# Substitutions in an antibody Fv against an Anaeromicrobium spore coat protein

The target is a spore coat protein from Anaeromicrobium, or possibly one domain of it. The site is a mostly helical surface that mixes charged, polar and aliphatic side chains.

Target sequence: MDHAYKNAKTQIMMYAFLDESRKKEELLINKIQLYVSFIKEKEVKSYLKQMIKTSREHINLCTDMMIKLNLE

Starting Fv: VH: QVQLQQSGAELVKPGASVKLSCTPSGFTFTNYLIQWVKQRPEQGLEWIGRINFENGNAKYDPKFQGKATITADTSSNTAYLQLSSLTSEDTAVYYCASGDDSGGRAGSFAYWGQGTTVTVSS VL: DIEMTQSPSSLGVSVGEKVTMSCKSSQNLSQNPKSPGRLAWYQQKPGQSPKLLIYWASNRASGVPDRFTGTGSGTDFTLTISSVKAEDLAVYYCQQLLSARLTFGAGTKLELK

A model of the two together, with the target as the first chain:
């Protein structure tokens, strides 16, 4: 049980970081979606769409880490 | 290459208990979640519960509360499923499974053991 | 509790056919509106352990052929095999990974004609 409880402050900070990370990914997706329709360059547009896909997956990664760390 | 090695088949009497084991082989896992799944003959998959190896925290499907006890021994890198008060309904194949530490698959069942058959007969 | 409903329960096909099967959940499987649904697909061949095919609704697991495609979001999910091979004879299960109590669908059995 040592790893699960180093102190309550550490667990609160890990939860806050992971939850805030999910929110930051949401904001990034929203920003990219606003600008992608204005981008003419095919290569740049494709890259931005890939960034959206990666950001969507990062949200679930944060959730999986919270489950692993027993923070939910 | 990671494999989950499970203990051998069990033939047991009603009312008894049985303890099944699941040991990763190949090299030490960094994913700390081991899942247990029940499959009765010619039926679907039922999630029993899981354990976090690092902290010993277990979670159960309410259907298996009181029936199943999931534990782990970090020194032997082995998870255990104990089934109590066995009845014919407990006759099944029992699988252990684990997620992959990379790519957000910690909750999905990327690796499966070979299964342990438990037969409860009078 | 999240119920998972798979259809059809069984399906007969010929080699080379395109196959689709459905998995529906009683609740939206996206924890966050921007994230992929927390839904996995497994293949279980006769006499074998289940094998992970798809995680997060549409991501193929390592070593899974590209003829297997997961699609869908929210409550409605589909597994597609673009050109069935004889080796694809199996039962296919979906699983939700949203709630702490994990649940599987009842399975779709794929049979060759």
């Amino acid at each position: 049980m040592d790893h699960a409880y180093k102190n309550a402050k550490t667990q609160i900070m890990m939860y806050a970081f992971l939850d805030e990370s999910r929110k930051k990914e949401e904001l990034l997706i929203n920003k990219i979606q606003l600008y992608v329709s204005f981008i003419k360059e095919k290569e740049v547009k494709s890259y931005l769409k890939q960034m959206i896909k990666t950001s969507r997956e990062h949200i679930n990664l944060c959730t999986d880490m919270m489950i692993k760390l027993n923070l939910e | 290459q990671v494999q989950l090695q499970q203990s051998g088949a069990e033939l047991v009497k009603p009312g008894a208990s049985v303890k099944l084991s699941c040991t990763p082989s190949g090299f030490t896992f960094t994913n700390y979640l081991i899942q247990w799944v029940k499959q009765r003959p010619e039926q679907g998959l039922e999630w029993i519960g899981r354990i976090n190896f690092e902290n010993g925290n277990a979670k159960y499907d309410p259907k298996f509360q009181g029936k199943a006890t999931i534990t782990a021994d970090t020194s032997s890198n082995t998870a255990y499923l104990q089934l109590s008060s066995l009845t014919s309904e407990d006759t099944a194949v029992y699988y252990c499974a684990s997620g992959d530490d990379s790519g957000g698959r910690a909750g999905s069942f990327a690796y499966w053991g070979q299964g342990t058959t438990v037969t409860v007969s009078s | 509790d999240i119920e998972m409903t798979q259809s059809p329960s069984s399906l007969g096909v010929s080699v080379g056919e395109k196959v689709t099967m459905s998995c529906k959940s009683s609740q939206n499987l996206s924890q966050n509106p921007k994230s992929p649904g927390r839904l996995a697909w497994y293949q279980q061949k006769p006499g074998q352990s289940p094998k992970l095919l798809i995680y997060w609704a549409s991501n193929r697991a390592s070593g899974v052929p590209d003829r297997f495609t997961g699609t869908g979001s929210g409550t409605d999910f589909t597994l597609t095999i673009s050109s069935v091979k004889a080796e694809d004879l199996a039962v296919y299960y979906c699983q939700q990974l949203l709630s702490a109590r994990l649940t599987f669908g009842a399975g779709t059995k794929l049979e060759l004609k």

Binder residues are marked HC (heavy chain) or LC (light chain), and unmarked residues belong to the target. Numbering runs sequentially along each chain and follows no antibody scheme. Every structure and outcome here comes from computational prediction, with nothing measured in an assay.

In the starting model, CDR-L1 lies across two helical stretches, R22 to N30 and R56 to D64. CDR-L2 adds packing through LC W56, while the heavy chain meets D64 and K68. Each variant is made from the current lead, the best design up to that point, and compared with it.

## LC N32→T

LC N32→T, in CDR-L1, is predicted to improve binding and becomes the current lead. Threonine keeps the asparagine's hydrogen bond to E26 and its packing against E26 and I59.

The differences lie nearby. LC Q31 now rests against R22, LC P33 meets E26, and the LC K34 backbone bonds to E26, although LC P36 leaves E57 and LC R38 loses a hydrogen bond to N60. The β-branched side chain may settle the loop against E26.

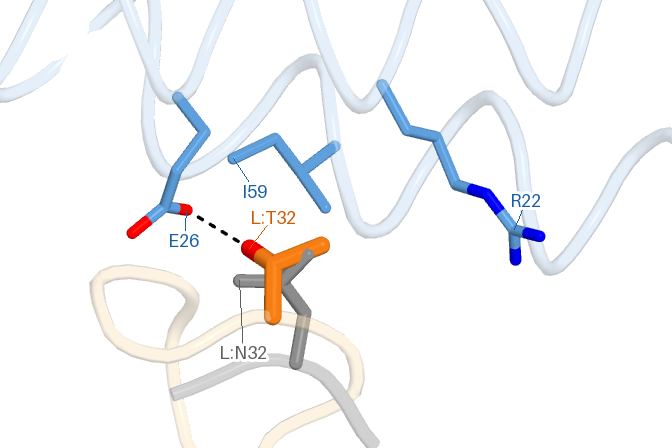
LC N32→T beside R22, E26 and I59, with the old side chain in gray, the new one in orange and target residues in blue. Only one of the repeated predictions is pictured each time, with dashes for its possible hydrogen bonds; the text goes by what most predictions agree on, which may be fewer bonds.

## LC P36→L

With LC P36→L in CDR-L1, the variant scores below the current lead and is dropped. Proline lies against R56 and N60. Leucine keeps the backbone hydrogen bond to N60, but its side chain contacts R56 and E57.

LC W56 gains a hydrogen bond to D64, while the neighboring contacts with R22 and E26 that arrived with LC T32 disappear. Removing the proline may loosen the loop in this background.

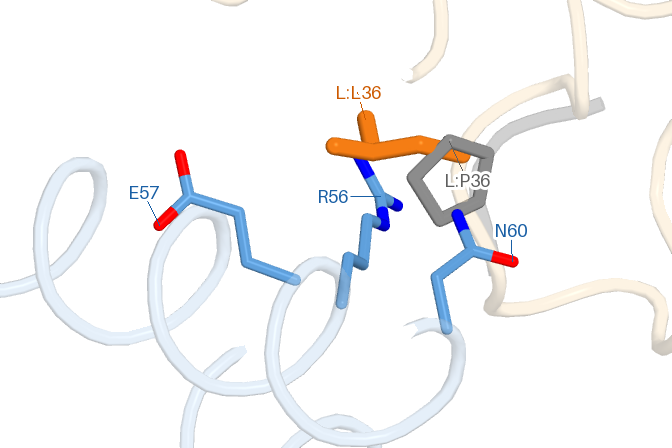
LC P36→L with target residues R56, E57 and N60.

## LC K34→R and LC P36→L

Pairing LC K34→R with LC P36→L in CDR-L1 is predicted to strengthen binding, and both are carried forward. Lysine already packs against E26 and I29, hydrogen-bonds to N30 and Q33, and uses its backbone to bond to E26 and R56. Arginine keeps all of this, adding a salt bridge to E26 and packing against N30. LC L36 touches only R56, but LC Q31 and LC R38 gain hydrogen bonds to N60.

Since leucine alone was unfavorable, the gain points to arginine. Its broad guanidinium group plausibly suits a patch where a carboxylate sits beside amides.

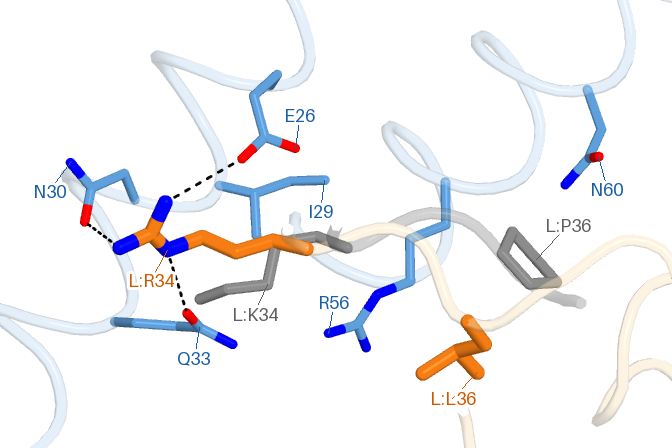
LC K34→R and LC P36→L with E26, I29, N30, Q33, R56 and N60.

## HC L33→W and HC N52→E

HC L33→W in CDR-H1 and HC N52→E in CDR-H2 together score far below the current lead. The original residues only graze I67 and K68, respectively. The variant cannot be placed reliably on the target, so contacts do not show whether the added bulk, the new charge or both are responsible.

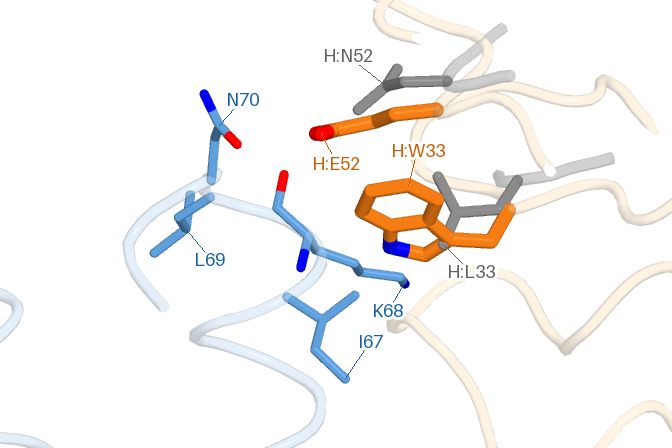
HC L33→W and HC N52→E laid onto the earlier design's pose, near I67, K68, L69 and N70.

## HC R105→L and LC R34→Y

Combining HC R105→L in CDR-H3 with LC R34→Y gives a much poorer predicted binder. HC R105 has only marginal contact with L61 and D64, whereas LC R34 is closely engaged with E26, N30 and Q33. No dependable pose emerges. Losing the salt bridge to E26 is a plausible cost, but the two substitutions are not separated.

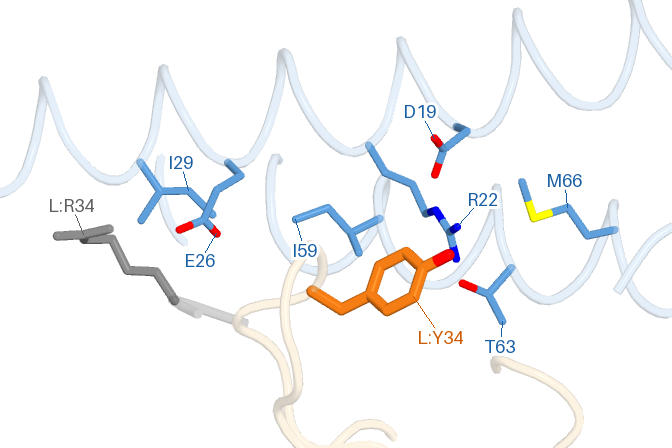
LC R34→Y overlaid on the earlier design's pose, with target residues including R22, E26, I29 and I59.

## LC P33→G and LC R34→Y

The adjacent CDR-L1 substitutions LC P33→G and LC R34→Y are predicted to impair binding severely. In the current lead, both residues sit against E26; in the variant, the binding geometry is uncertain. Glycine could make the loop more flexible just as tyrosine removes the charge that pairs with E26.

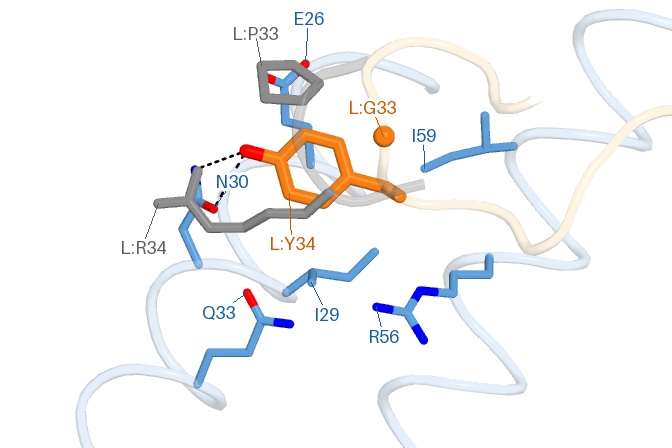
LC P33→G and LC R34→Y with E26, I29, N30, Q33, R56 and I59.

## HC G104→A and HC R105→L

In CDR-H3, HC G104→A with HC R105→L scores far below the current lead. Both original residues skim L61 and D64, and the glycine also approaches K68. These light contacts do not explain so large a drop, and the variant has no trustworthy pose. An effect on loop shape is one possibility.

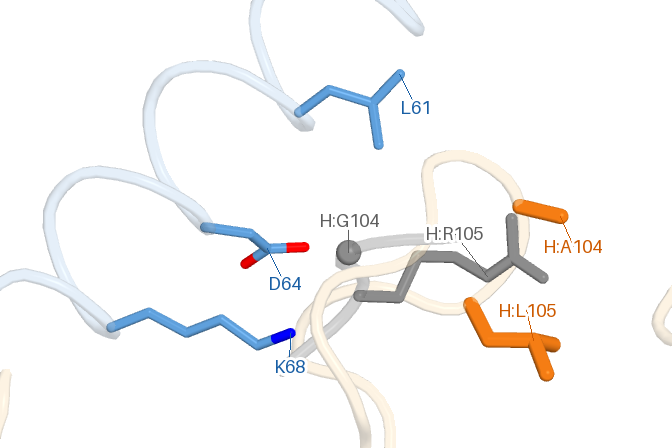
HC G104→A and HC R105→L placed on the earlier design's pose, beside L61, D64 and K68.

## HC G103→D and LC R34→L

HC G103→D in CDR-H3, together with LC R34→L, is predicted to weaken binding greatly. The aspartate, like the glycine, hardly reaches L61. Leucine preserves the backbone bonds and the packing against E26 and I29, but cannot supply the salt bridge or the hydrogen bonds to N30 and Q33.

LC Q31 also loses its bonds to N60 and T63, while LC L36 gains contact with E57 and N60. This suggests that packing alone is insufficient at LC position 34, though the aspartate may contribute to the loss.

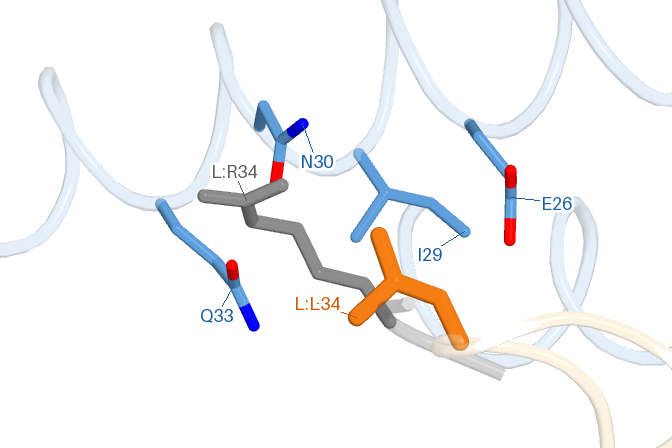
LC R34→L with E26, I29, N30 and Q33.

## LC T32→N and LC L36→T

The CDR-L1 variant carrying LC T32→N and LC L36→T is a far poorer predicted binder. It restores the starting asparagine beside E26 and puts a smaller, polar residue where leucine leans on R56. Its placement is too uncertain to read new contacts, and this pair alone cannot apportion the loss.

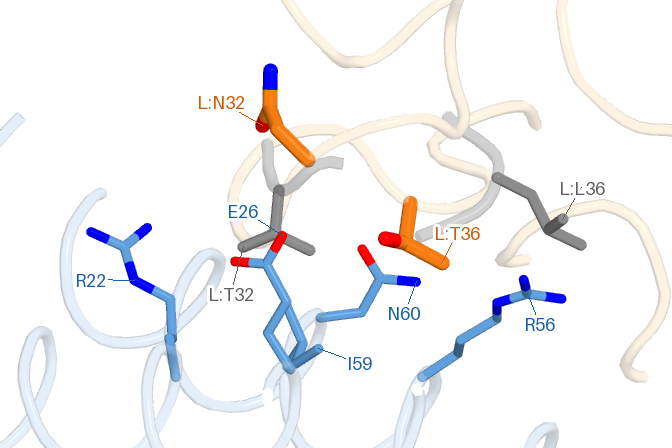
LC T32→N and LC L36→T with R22, E26, R56, I59 and N60.

## LC Q31→R

LC Q31→R, in CDR-L1, scores below the current lead. Glutamine packs against I59 and T63 and hydrogen-bonds to N60 and T63. Arginine gives these up for a salt bridge with E72, at the end of the target chain.

LC L36 picks up E57 and N60, but LC P33 loses E26. In this background, the new ion pair apparently does not repay the lost helix contacts.

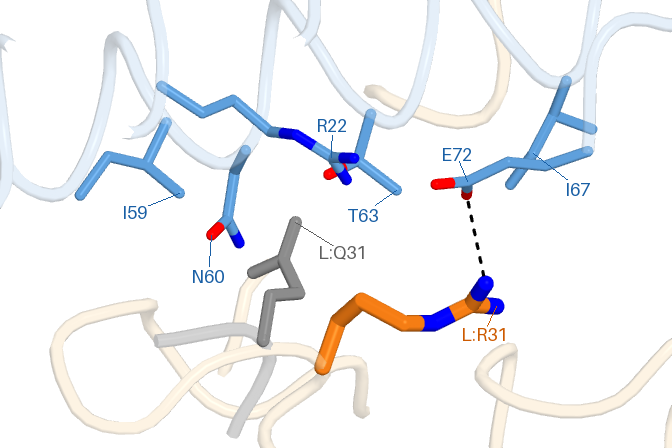
LC Q31→R with R22, I59, N60, T63, I67 and E72.

## LC T32→Y

LC T32→Y is predicted to impair binding sharply. Threonine both touches and hydrogen-bonds to E26, while the tyrosine variant yields no reliable complex. An aromatic ring may be too large for this part of CDR-L1, even though it also carries a hydroxyl.

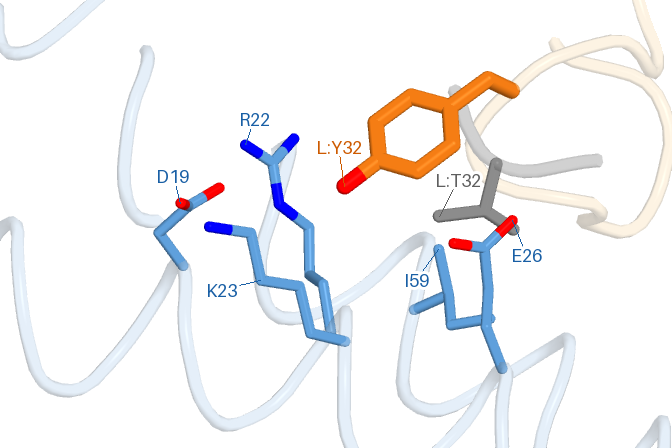
LC T32→Y with D19, R22, K23, E26 and I59.

## HC A106→Y and LC R34→Q

With HC A106→Y in CDR-H3 and LC R34→Q, the design scores far below the current lead. Alanine fits against K68, where tyrosine would need much more room. Glutamine can form hydrogen bonds but lacks arginine's charge for E26. Either change could matter, and the modelled arrangement is too doubtful to distinguish them.

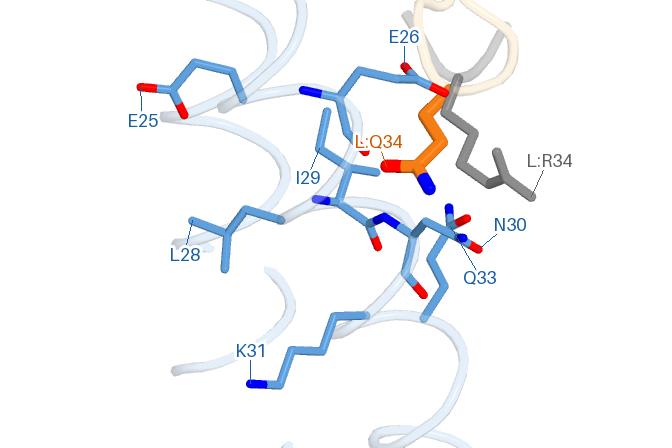
LC R34→Q laid onto the earlier design's pose, with target residues including E26, I29, N30 and Q33.

## HC R50→N and LC T32→P

HC R50→N in CDR-H2 plus LC T32→P is predicted to weaken binding substantially. The arginine's faint contact with I67 gives way to no consistent contact. Proline rests against R22 and I59 in place of E26 and has no donor for threonine's hydrogen bond.

HC A106 also leaves K68, and LC Q31 loses I59 and N60, although LC L36 gains E57 and N60. The losses span both chains and cannot be assigned to either substitution.

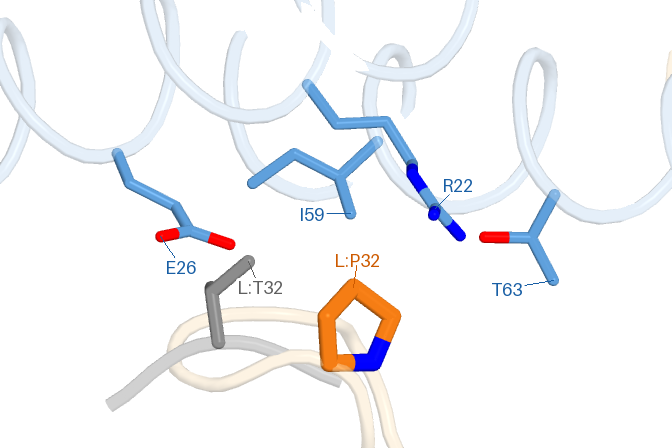
LC T32→P with R22, E26, I59 and T63.

## LC R34→Y and LC L36→P

LC R34→Y with LC L36→P makes a much poorer predicted binder, with no credible pose. The substitutions replace arginine's polar network around E26 and leucine's contact with R56. Proline was accommodated at LC position 36 in earlier leads, so tyrosine is the likelier cause, although it is not tested alone.

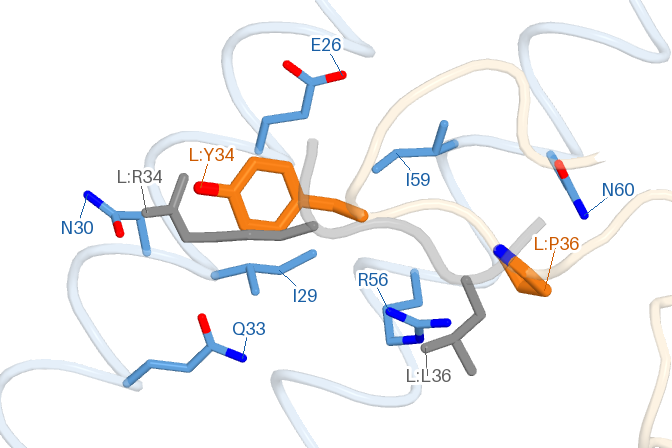
LC R34→Y and LC L36→P with E26, I29, N30, Q33, R56, I59 and N60.

## LC T32→N

On its own, the reversion LC T32→N scores far below the current lead. Asparagine bonded to E26 in the starting design, as threonine does now, yet this variant has no well-defined placement. Hydrogen-bonding ability therefore does not explain the difference. The loop carrying LC R34 and LC L36 may depend more on threonine's shape.

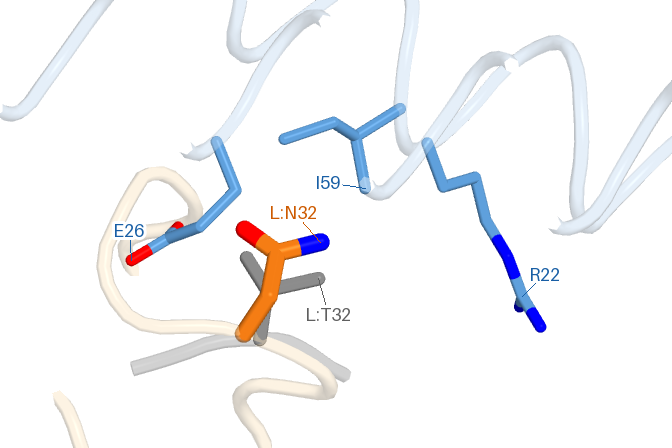
LC T32→N superimposed on the earlier design's pose, near R22, E26 and I59.

## HC G107→W and LC R34→Y

HC G107→W in CDR-H3, combined with LC R34→Y, is predicted to impair binding. Where glycine only brushes D64, tryptophan bonds to the D64 backbone and packs against D64, I67 and K68. Tyrosine stays against E26, I29 and N30 but loses all of arginine's polar interactions.

The pose shifts, and LC Q31 lets go of I59, N60 and T63. The drop is smaller than in the other LC Y34 variants, which hints that a side chain at HC position 107 offers some compensation.

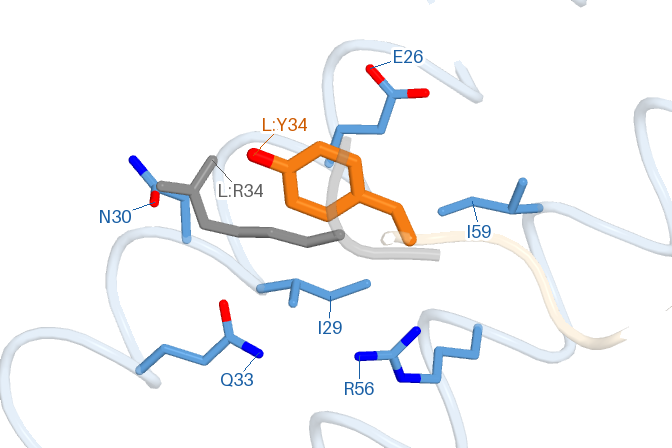
LC R34→Y with E26, I29, N30, Q33, R56 and I59.

## LC Q31→K and LC T32→S

Together, LC Q31→K and LC T32→S are predicted to weaken binding greatly. Lysine replaces the amide that bonds to N60 and T63. Serine retains a hydroxyl that could reach E26, but lacks threonine's methyl group. Without a reliable model of the complex, neither change can be singled out.

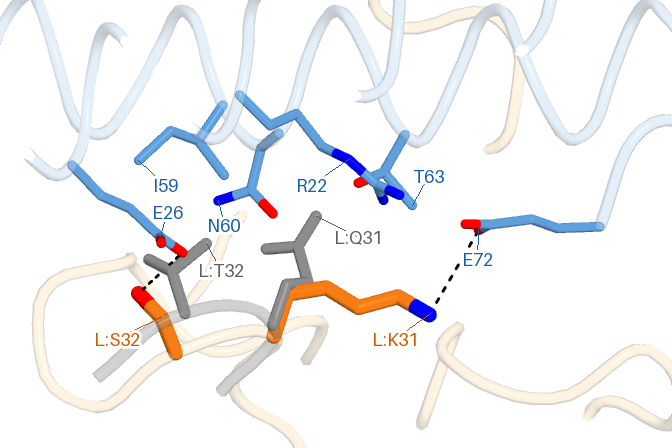
LC Q31→K and LC T32→S with R22, E26, I59, N60, T63 and E72.

## HC G107→T and LC Q31→R

HC G107→T in CDR-H3 with LC Q31→R scores above the current lead, and both are kept. Threonine turns a glancing contact into backbone and side-chain hydrogen bonds with D64, plus packing against D64 and I67. LC R31 again trades glutamine's helix contacts for the E72 salt bridge, and it sits close to the like-charged R22. HC K59 gains a hydrogen bond to N70.

Because LC Q31→R alone was unfavorable, the improvement points to HC T107. Its hydroxyl and methyl groups seem well matched to neighboring acidic and aliphatic residues.

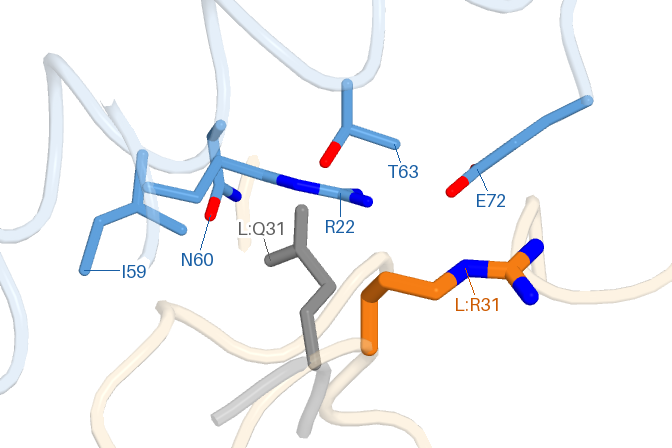
LC Q31→R with R22, I59, N60, T63 and E72.

## The final design

The best design overall carries HC G107→T, LC Q31→R, LC N32→T, LC K34→R and LC P36→L. It scores far above the starting Fv, and its interface is predicted with moderate confidence.

Final Fv: VH: QVQLQQSGAELVKPGASVKLSCTPSGFTFTNYLIQWVKQRPEQGLEWIGRINFENGNAKYDPKFQGKATITADTSSNTAYLQLSSLTSEDTAVYYCASGDDSGGRATSFAYWGQGTTVTVSS VL: DIEMTQSPSSLGVSVGEKVTMSCKSSQNLSRTPRSLGRLAWYQQKPGQSPKLLIYWASNRASGVPDRFTGTGSGTDFTLTISSVKAEDLAVYYCQQLLSARLTFGAGTKLELK

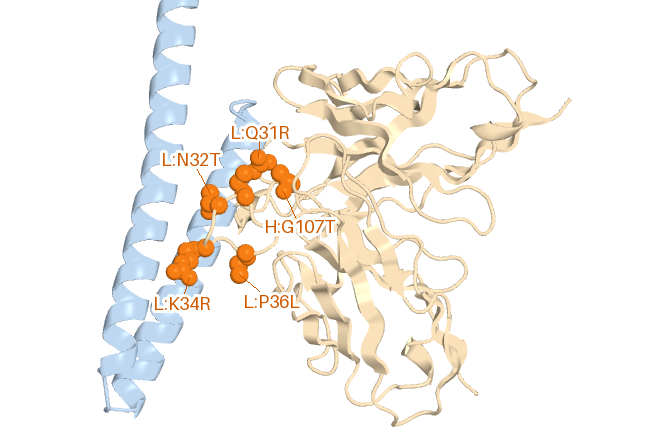
The whole final complex, with the target in pale blue, the binder in pale orange and side chains that differ from the start as orange spheres.

## What this target wants from a binder

The predictions favor a CDR-L1 anchored around E26. At LC position 32 they prefer threonine, a compact, branched hydrogen-bond donor. At LC position 34 they prefer a long, positive side chain that lies along E26 and I29 and reaches N30, with arginine ahead of lysine. Its salt bridge to E26 is absent from the final model, so reach and hydrogen bonding may matter as much as charge.

Along the other helical stretch, the models favor threonine at HC position 107, against D64 and I67. Complementary charges flank it, with LC R38 pairing with D64 and HC D101 with K68, while LC W56 covers E57, N60 and L61. These last three binder residues were never varied, so their importance is inferred from contacts. LC R31 and LC L36 are accommodated alongside favorable partners, but each scores lower when introduced alone.

The predictions argue against asparagine or tyrosine at LC position 32. They also disfavor every variant with an uncharged residue at LC position 34, though each of those carries a second substitution. Lightly contacting positions call for caution too, since the paired changes at HC L33 and HC N52, and at HC G104 and HC R105, bring large predicted losses.